Biochemist: The target is the phage tail tube protein from Phenylobacterium terrae.

Target sequence: MAYVDPVDAGSILVKIGDGAATEVFAHPNAINLSRGITFNVNADPVELTNLSDQTLPAQTTRKARSFDSNIEGTGRLDSTDVEDWLDWSLSGAKKNIRFEVGGRMITGPYILTSFSITGEAGDYAECSVSLAQAGPITHAAVS

Starting minibinder sequence: EREISLEMAEQMLDLFLEWLENGDEEALEKLRELAGGDSLFAPINEDGQNWLFKIAFEEDDGEKSVSEFILAVREDDDDDN

In silico complex, binder last:
Amino acid sequence: MAYVDPVDAGSILVKIGDGAATEVFAHPNAINLSRGITFNVNADPVELTNLSDQTLPAQTTRKARSFDSNIEGTGRLDSTDVEDWLDWSLSGAKKNIRFEVGGRMITGPYILTSFSITGEAGDYAECSVSLAQAGPITHAAVS
Amino acid sequence: EREISLEMAEQMLDLFLEWLENGDEEALEKLRELAGGDSLFAPINEDGQNWLFKIAFEEDDGEKSVSEFILAVREDDDDDN
């Protein structure tokens, strides 16, 4: 299928951080044909603040929902990049992901839970990717 | 039947995150108003991209919540850079 670079503010982008101190995020080709985020929210509320060691009383008066999020996509990879994705899949390493949608972005650590080669054509491999949330996420508006 | 704009999908994402993090019941009520019911599943077709939006609500013991929120895109065949 056709490949189109997303170049405007109305696009959904999934960017992967390089882990550097001044981290650079770049949109990989492996998820450039399709990409999306799914949140599944638990029906049973979790009665915790900030989900970490806090000195708050054991009894709480507010509810926090627990949830997970998954990012999935498909794309075409240059054959030289396939090994990087395979290495990531095998390592279980967390990478910072920035999911951008128009004027919003969601950032947090994800692990690669699935990387599949679905076909090869010429200079590239067609692939399918699944990322699972592996820690807290944050969000911000982008003006 | 219903079509939504990307701007509305962005607004709904922001409200969802406010509700998710802070339990903001006004945000949840506005989400239901924008969705127009107990769920919304709406394609959005913008230039060169096909968007998919889904939100689903639940009620458990009189308490309303969001159970699922999805935002996705698939690129078109057009190669107009």

Structural biologist: All the structures and effects here are computational predictions, not measurements.

Biochemist: Is the predicted effect of the binder edit S67A on affinity positive, negative, or null?

Structural biologist: Strongly negative. S67, in the binder's third strand, makes a backbone hydrogen bond with target V41. With alanine that bond disappears, the binder shifts, and its Q49 loses a hydrogen bond to target S11. Alanine has the same backbone groups, so the effect is probably indirect. The starting design remains our baseline.

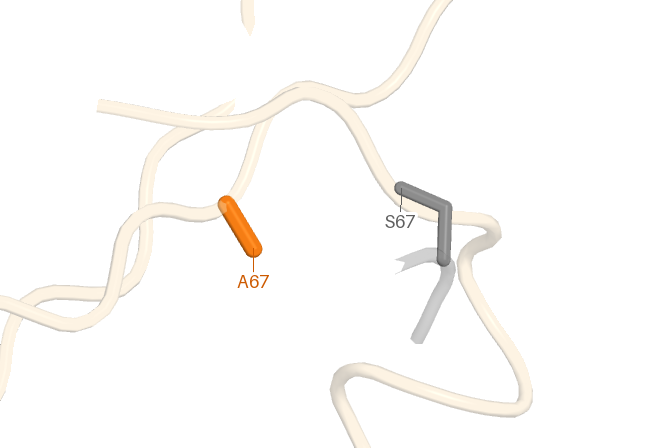
S67A with the old binder laid onto the new pose, the old side chain gray and the new orange; target residues, otherwise blue, are too distant to draw. The close-ups each come from a single predicted structure, whose polar contacts are dashed; a bond that most other predictions lack is treated as absent in the text.

Biochemist: Would skipping E63R/E68K/E75D mean missing a better binder?

Structural biologist: No, it is predicted to bind about the same. In the third strand, E63R loses a salt bridge to target R65, while E68K gains a hydrogen bond to target N40. E75D keeps both its backbone bond to target L33 and its salt bridge to target R35. The loss and gain may offset each other.

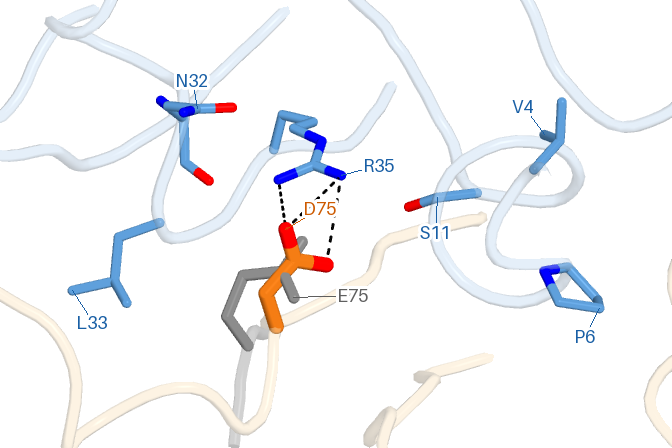
E75D with target residues including N32, L33 and R35.

Biochemist: If F16I/K64W/E68Q were the only difference from the baseline, would binding remain the same?

Structural biologist: No, predicted binding decreases. F16, in the binder's first helix, rests against target F39 and V41, and the smaller isoleucine loses both. On the third strand, W64 only grazes target R65, while Q68 gains contacts with target T38 and N40. I suspect the lost aromatic packing, but the edits aren't separated.

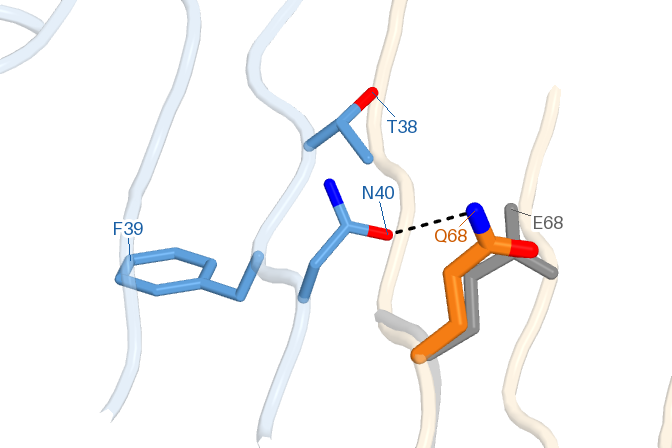
E68Q with target T38, F39 and N40.

Biochemist: Does A72S leave affinity intact?

Structural biologist: Yes, modelled affinity is about the same. Either side chain at this third-strand position only brushes target I12, R35 and G36, so the added hydroxyl seems to have little to do. The baseline keeps alanine.

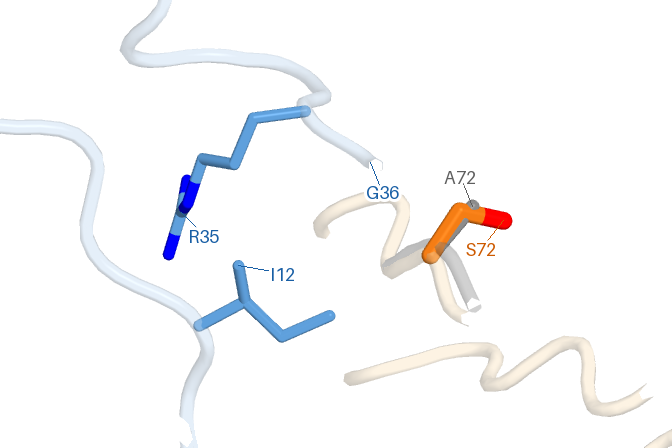
A72S beside target I12, R35 and G36.

Biochemist: Does L13D/W51F/E63D bring stronger binding than the baseline?

Structural biologist: No, predicted binding weakens greatly. In the baseline, helix residue L13 meets target V101, second-strand W51 covers target G10, S11 and I12, and E63 pairs with target R65. The mutant can't be placed reliably, so its contacts are unknown. A charge facing valine could be costly, but so could the smaller ring or shorter acid.

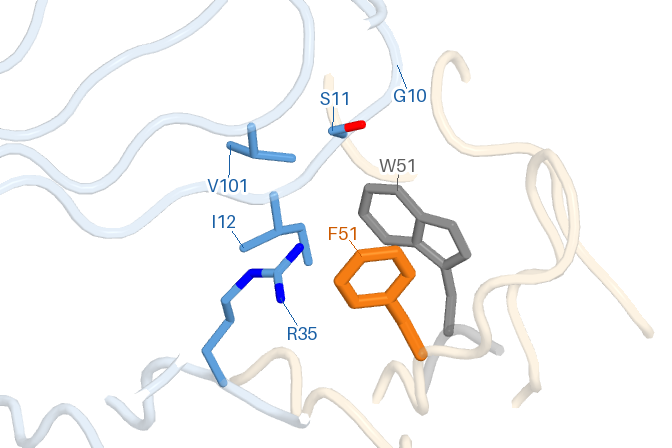
W51F, with the mutant laid onto the earlier pose, beside target G10, S11, I12, R35 and V101.

Biochemist: Is the expected effect of D60V/E68K/E75D positive, negative, or null?

Structural biologist: Positive, and all three edits enter the baseline. Second-strand V60 only grazes target A43, as aspartate does. Binder K68 gains the hydrogen bond to target N40 and D75 keeps its links to target L33 and R35, while binder E10 and L71 lose some packing. The earlier mutant sharing E68K/E75D is neutral, which hints at D60V, but it also carries E63R. The contacts don't explain the gain.

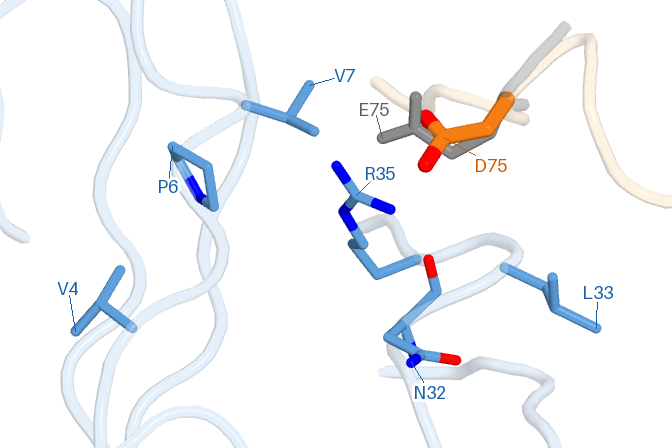
E75D with nearby target residues including V7, L33 and R35.

Biochemist: Would leaving out S67F cost me a better binder?

Structural biologist: No, predicted binding declines sharply. The backbone bond to target V41 survives, but the binder moves and its W51 loses target G10. Since both alanine and phenylalanine shift the pose, bulk alone isn't the explanation. Serine's hydroxyl may help set the strand's geometry.

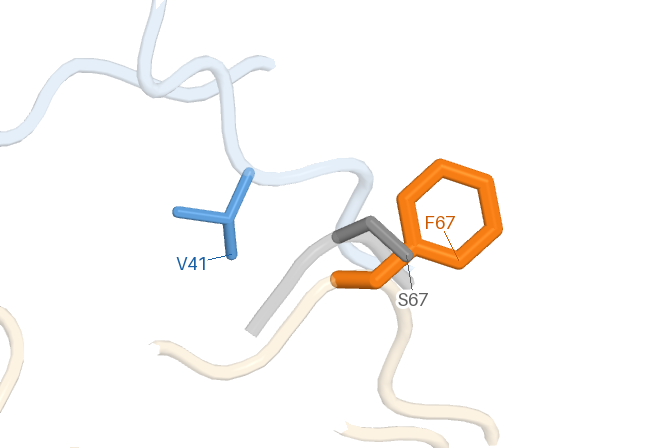
S67F beside target V41.

Biochemist: With E21F as the only difference, would binding remain the same?

Structural biologist: No, it is predicted to increase, and E21F joins the baseline. This first-helix glutamate touches and hydrogen-bonds to target H139. Phenylalanine gives up the hydrogen bond but lies against target F67, I137 and H139. That largely nonpolar patch apparently suits an aromatic ring better than a carboxylate.

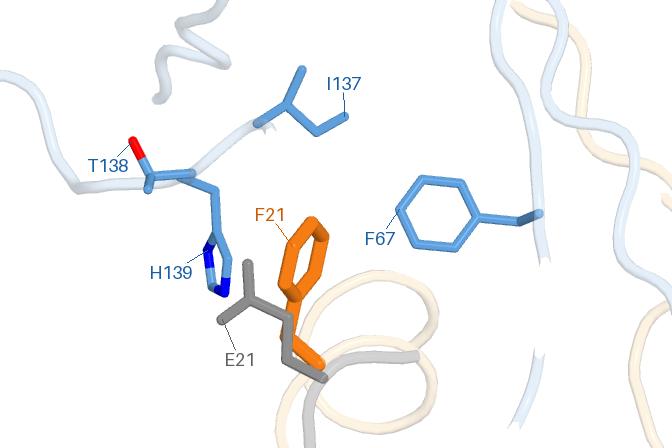
E21F with target F67, I137, T138 and H139.

Biochemist: Does F16Q/V60Q/A72V preserve affinity?

Structural biologist: No, computed affinity drops steeply. Binder Q16 hardly reaches target F39 and V41, Q60 stays marginal at target A43, and V72 gains packing against target G36. Both mutants replacing binder F16 fare badly, suggesting that its ring matters, although neither isolates it.

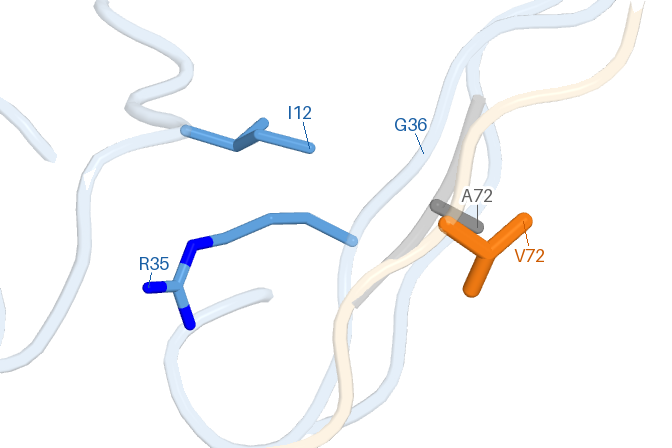
A72V with target I12, R35 and G36.

Biochemist: Does A72S strengthen binding on the current baseline?

Structural biologist: No, predicted binding roughly matches it. Serine again makes only glancing contact with target I12, R35 and G36. A salt bridge appears elsewhere, between binder E25 and target R62, without evident benefit.

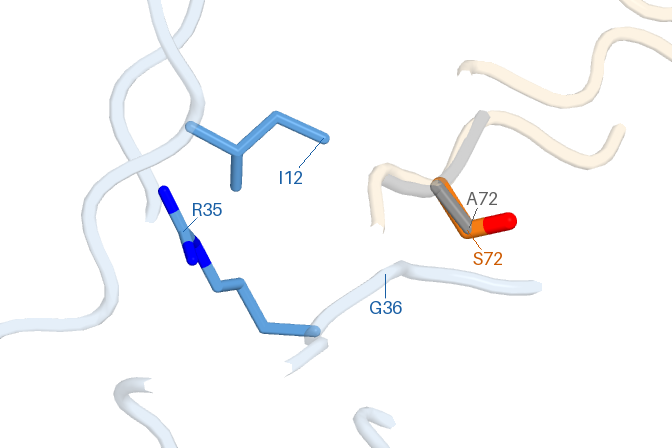
A72S with neighbouring target residues I12, R35 and G36.

Biochemist: Is V73S positive, negative, or null for predicted affinity?

Structural biologist: Essentially null. Third-strand V73 sits against target I12 and R35 and bonds to the latter's backbone. Serine keeps the I12 contact and backbone bond, trading packing on R35 for another hydrogen bond. That may be an even exchange, and valine stays.

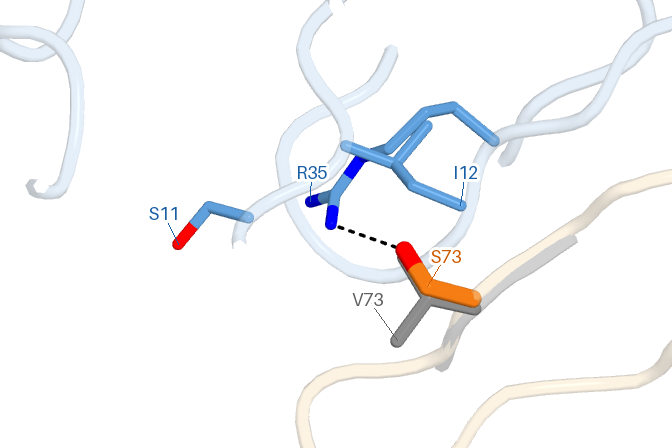
V73S with target S11, I12 and R35.

Biochemist: Would omitting L20F/Q49E/L71I mean missing an improvement?

Structural biologist: No, modelled binding declines. Helix residue L20 contacts target F39, V41 and F67, and phenylalanine there loses F39. Its neighbour F21 also loses target F67, though it gains T138. Binder loop residue 49 stays peripheral, and I71 retains leucine's contacts with target I37 and V101. The adjacent rings may crowd each other, but the other edits could contribute.

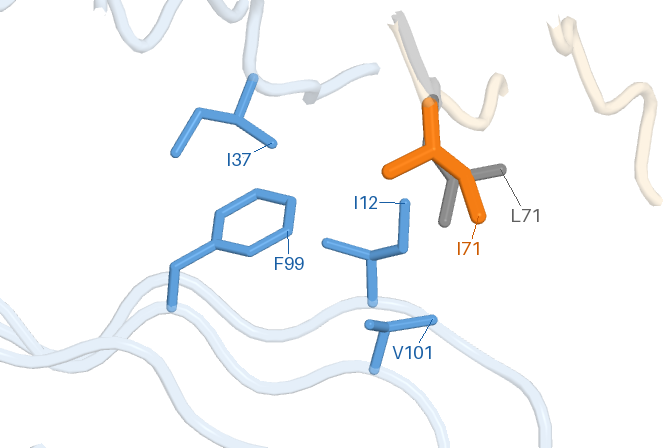
L71I with target I12, I37, F99 and V101.

Biochemist: Would binding stay the same with K68L alone?

Structural biologist: No, it is expected to decrease. The hydrogen bond to target N40 goes, and the strand pairing slips by one residue. Binder L68 replaces F69 in bonding to the backbone of target F39, and binder V66 replaces S67 opposite target V41. Leucine may favor the nonpolar environment that F69 normally occupies, pulling the strand out of register.

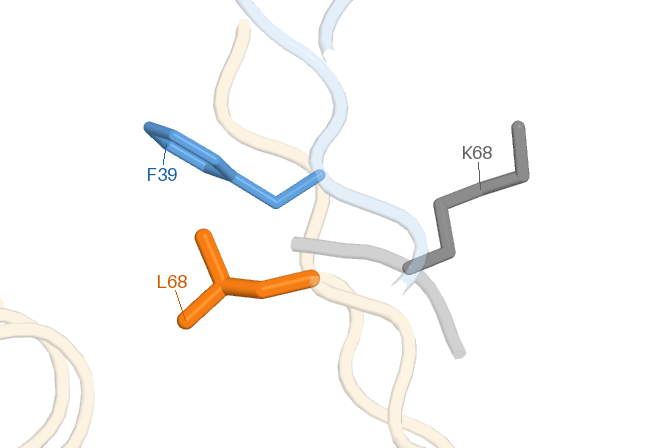
K68L beside target F39, with the old binder laid onto the new pose.

Biochemist: Does E63D/S67G/F69Y leave affinity intact?

Structural biologist: No, predicted affinity falls a long way. E63D loses contact with target K63, yet binder G67 and Y69 keep their backbone bonds, and the tyrosine still lies against target F39. These contacts hardly explain so large a drop. Glycine could loosen the strand, consistent with the sensitivity of binder position 67, but it isn't changed alone.

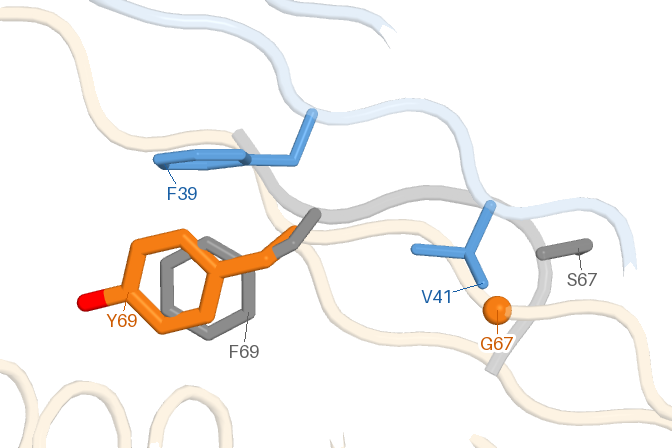
F69Y and S67G with target F39 and V41.

Biochemist: Does W51R give stronger binding than the baseline?

Structural biologist: No, computed binding weakens. The tryptophan spans target G10, S11, I12 and V101, whereas arginine holds only I12. A flexible, charged side chain seems a poor substitute for a broad ring on this uncharged surface.

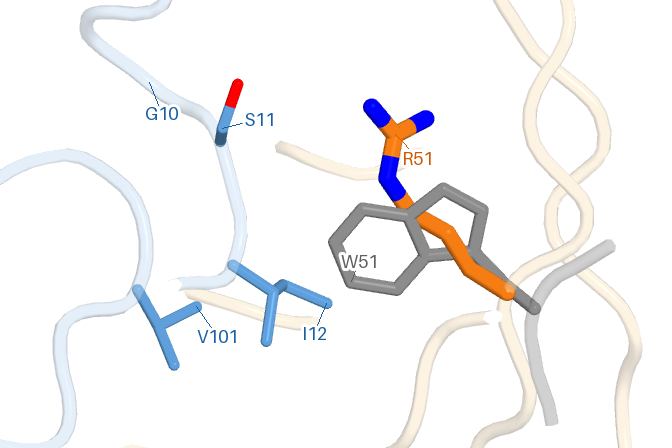
W51R with target G10, S11, I12 and V101.

Biochemist: Is the modelled effect of N22E/E63R/S65Q positive, negative, or null?

Structural biologist: About null. N22E brings the helix into faint contact with target H139, E63R loses packing on target K63, and S65Q stays at the fringe of target A43. These look like tolerant positions on the rim.

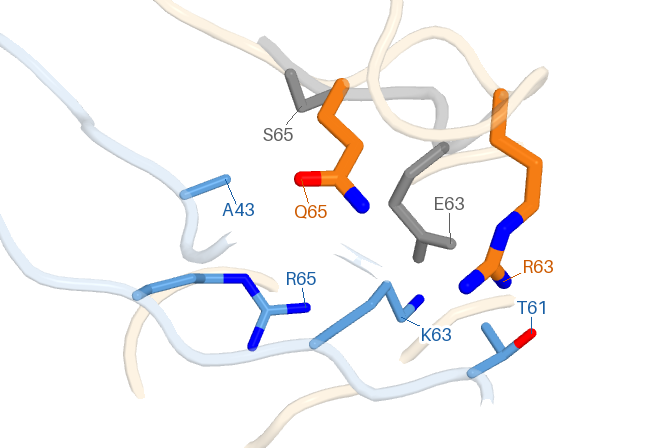
E63R and S65Q with target A43, T61, K63 and R65.

Biochemist: Would passing over E1S/L13F/E63R mean missing a better binder?

Structural biologist: No, predicted binding is similar. Binder residue 1 has no stable contact either way. L13 only skims target V101 in this baseline, while phenylalanine packs against target V101 and R104. Binder E18 gains a salt bridge to that arginine, but E63R loses target K63 and binder L17 loses target H139. The gains and losses may balance.

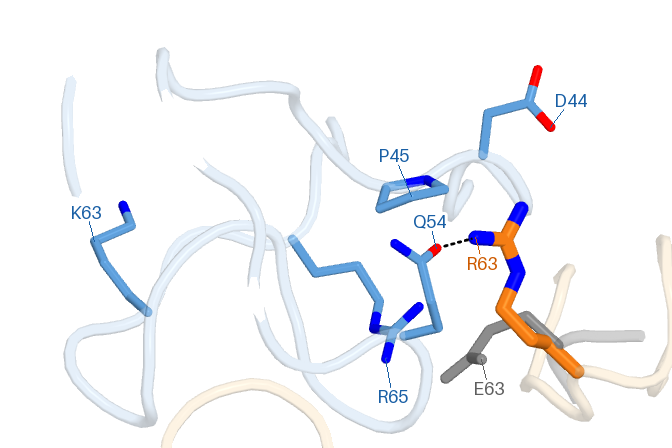
E63R with target residues including P45, K63 and R65.

Biochemist: If K68E were the only change, would binding remain the same?

Structural biologist: Yes, approximately, in the prediction. Restoring glutamate exchanges the hydrogen bond to target N40 for light contact with target T38, F39 and N40. That bond therefore seems dispensable, which suggests leucine's problem here is the slipped strand.

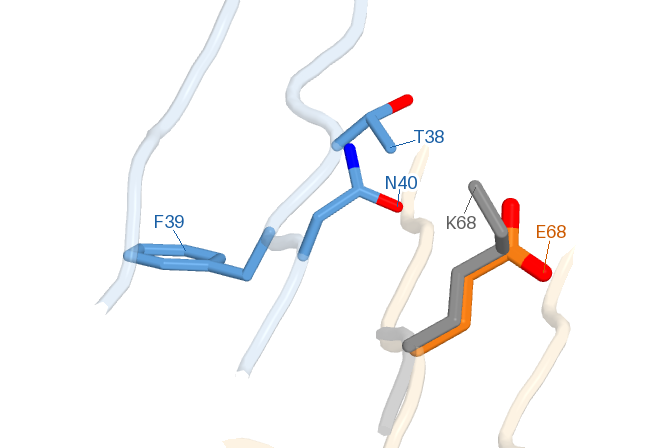
K68E with target T38, F39 and N40.

Biochemist: Which design comes out best overall?

Structural biologist: The one carrying E21F/D60V/E68K/E75D, which has a confidently modelled interface and is predicted to bind better than the start.

Final sequence: EREISLEMAEQMLDLFLEWLFNGDEEALEKLRELAGGDSLFAPINEDGQNWLFKIAFEEVDGEKSVSKFILAVRDDDDDDN

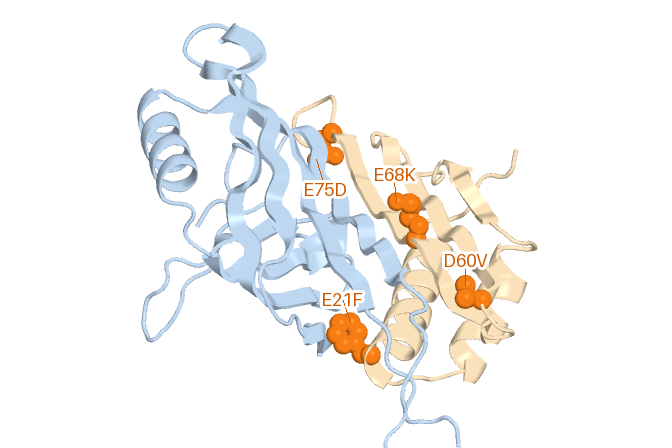
The whole final complex, with the target pale blue, the binder pale orange and side chains that differ from the start as orange spheres.

Biochemist: What does this target want from a binder?

Structural biologist: The predictions favor a strand whose residues 67, 69, 71, 73 and 75 pair with the backbone of target V41, F39, I37, R35 and L33, respectively. On that binder strand they prefer serine at 67, and accept lysine or glutamate at 68, alanine or serine at 72, valine or serine at 73, and either acid at 75.

They also favor broad nonpolar coverage beside the strand. The clearest cases are binder F21 against target F67, I137 and H139, and binder W51 across target G10 to I12 and V101. Binder F16 and L20 look worth keeping against target F39 and V41, though that evidence comes from combined edits.

Avoid replacing binder S67, putting leucine at 68 or putting arginine at 51. More tentatively, avoid an acid at binder position 13, where leucine or phenylalanine is accepted.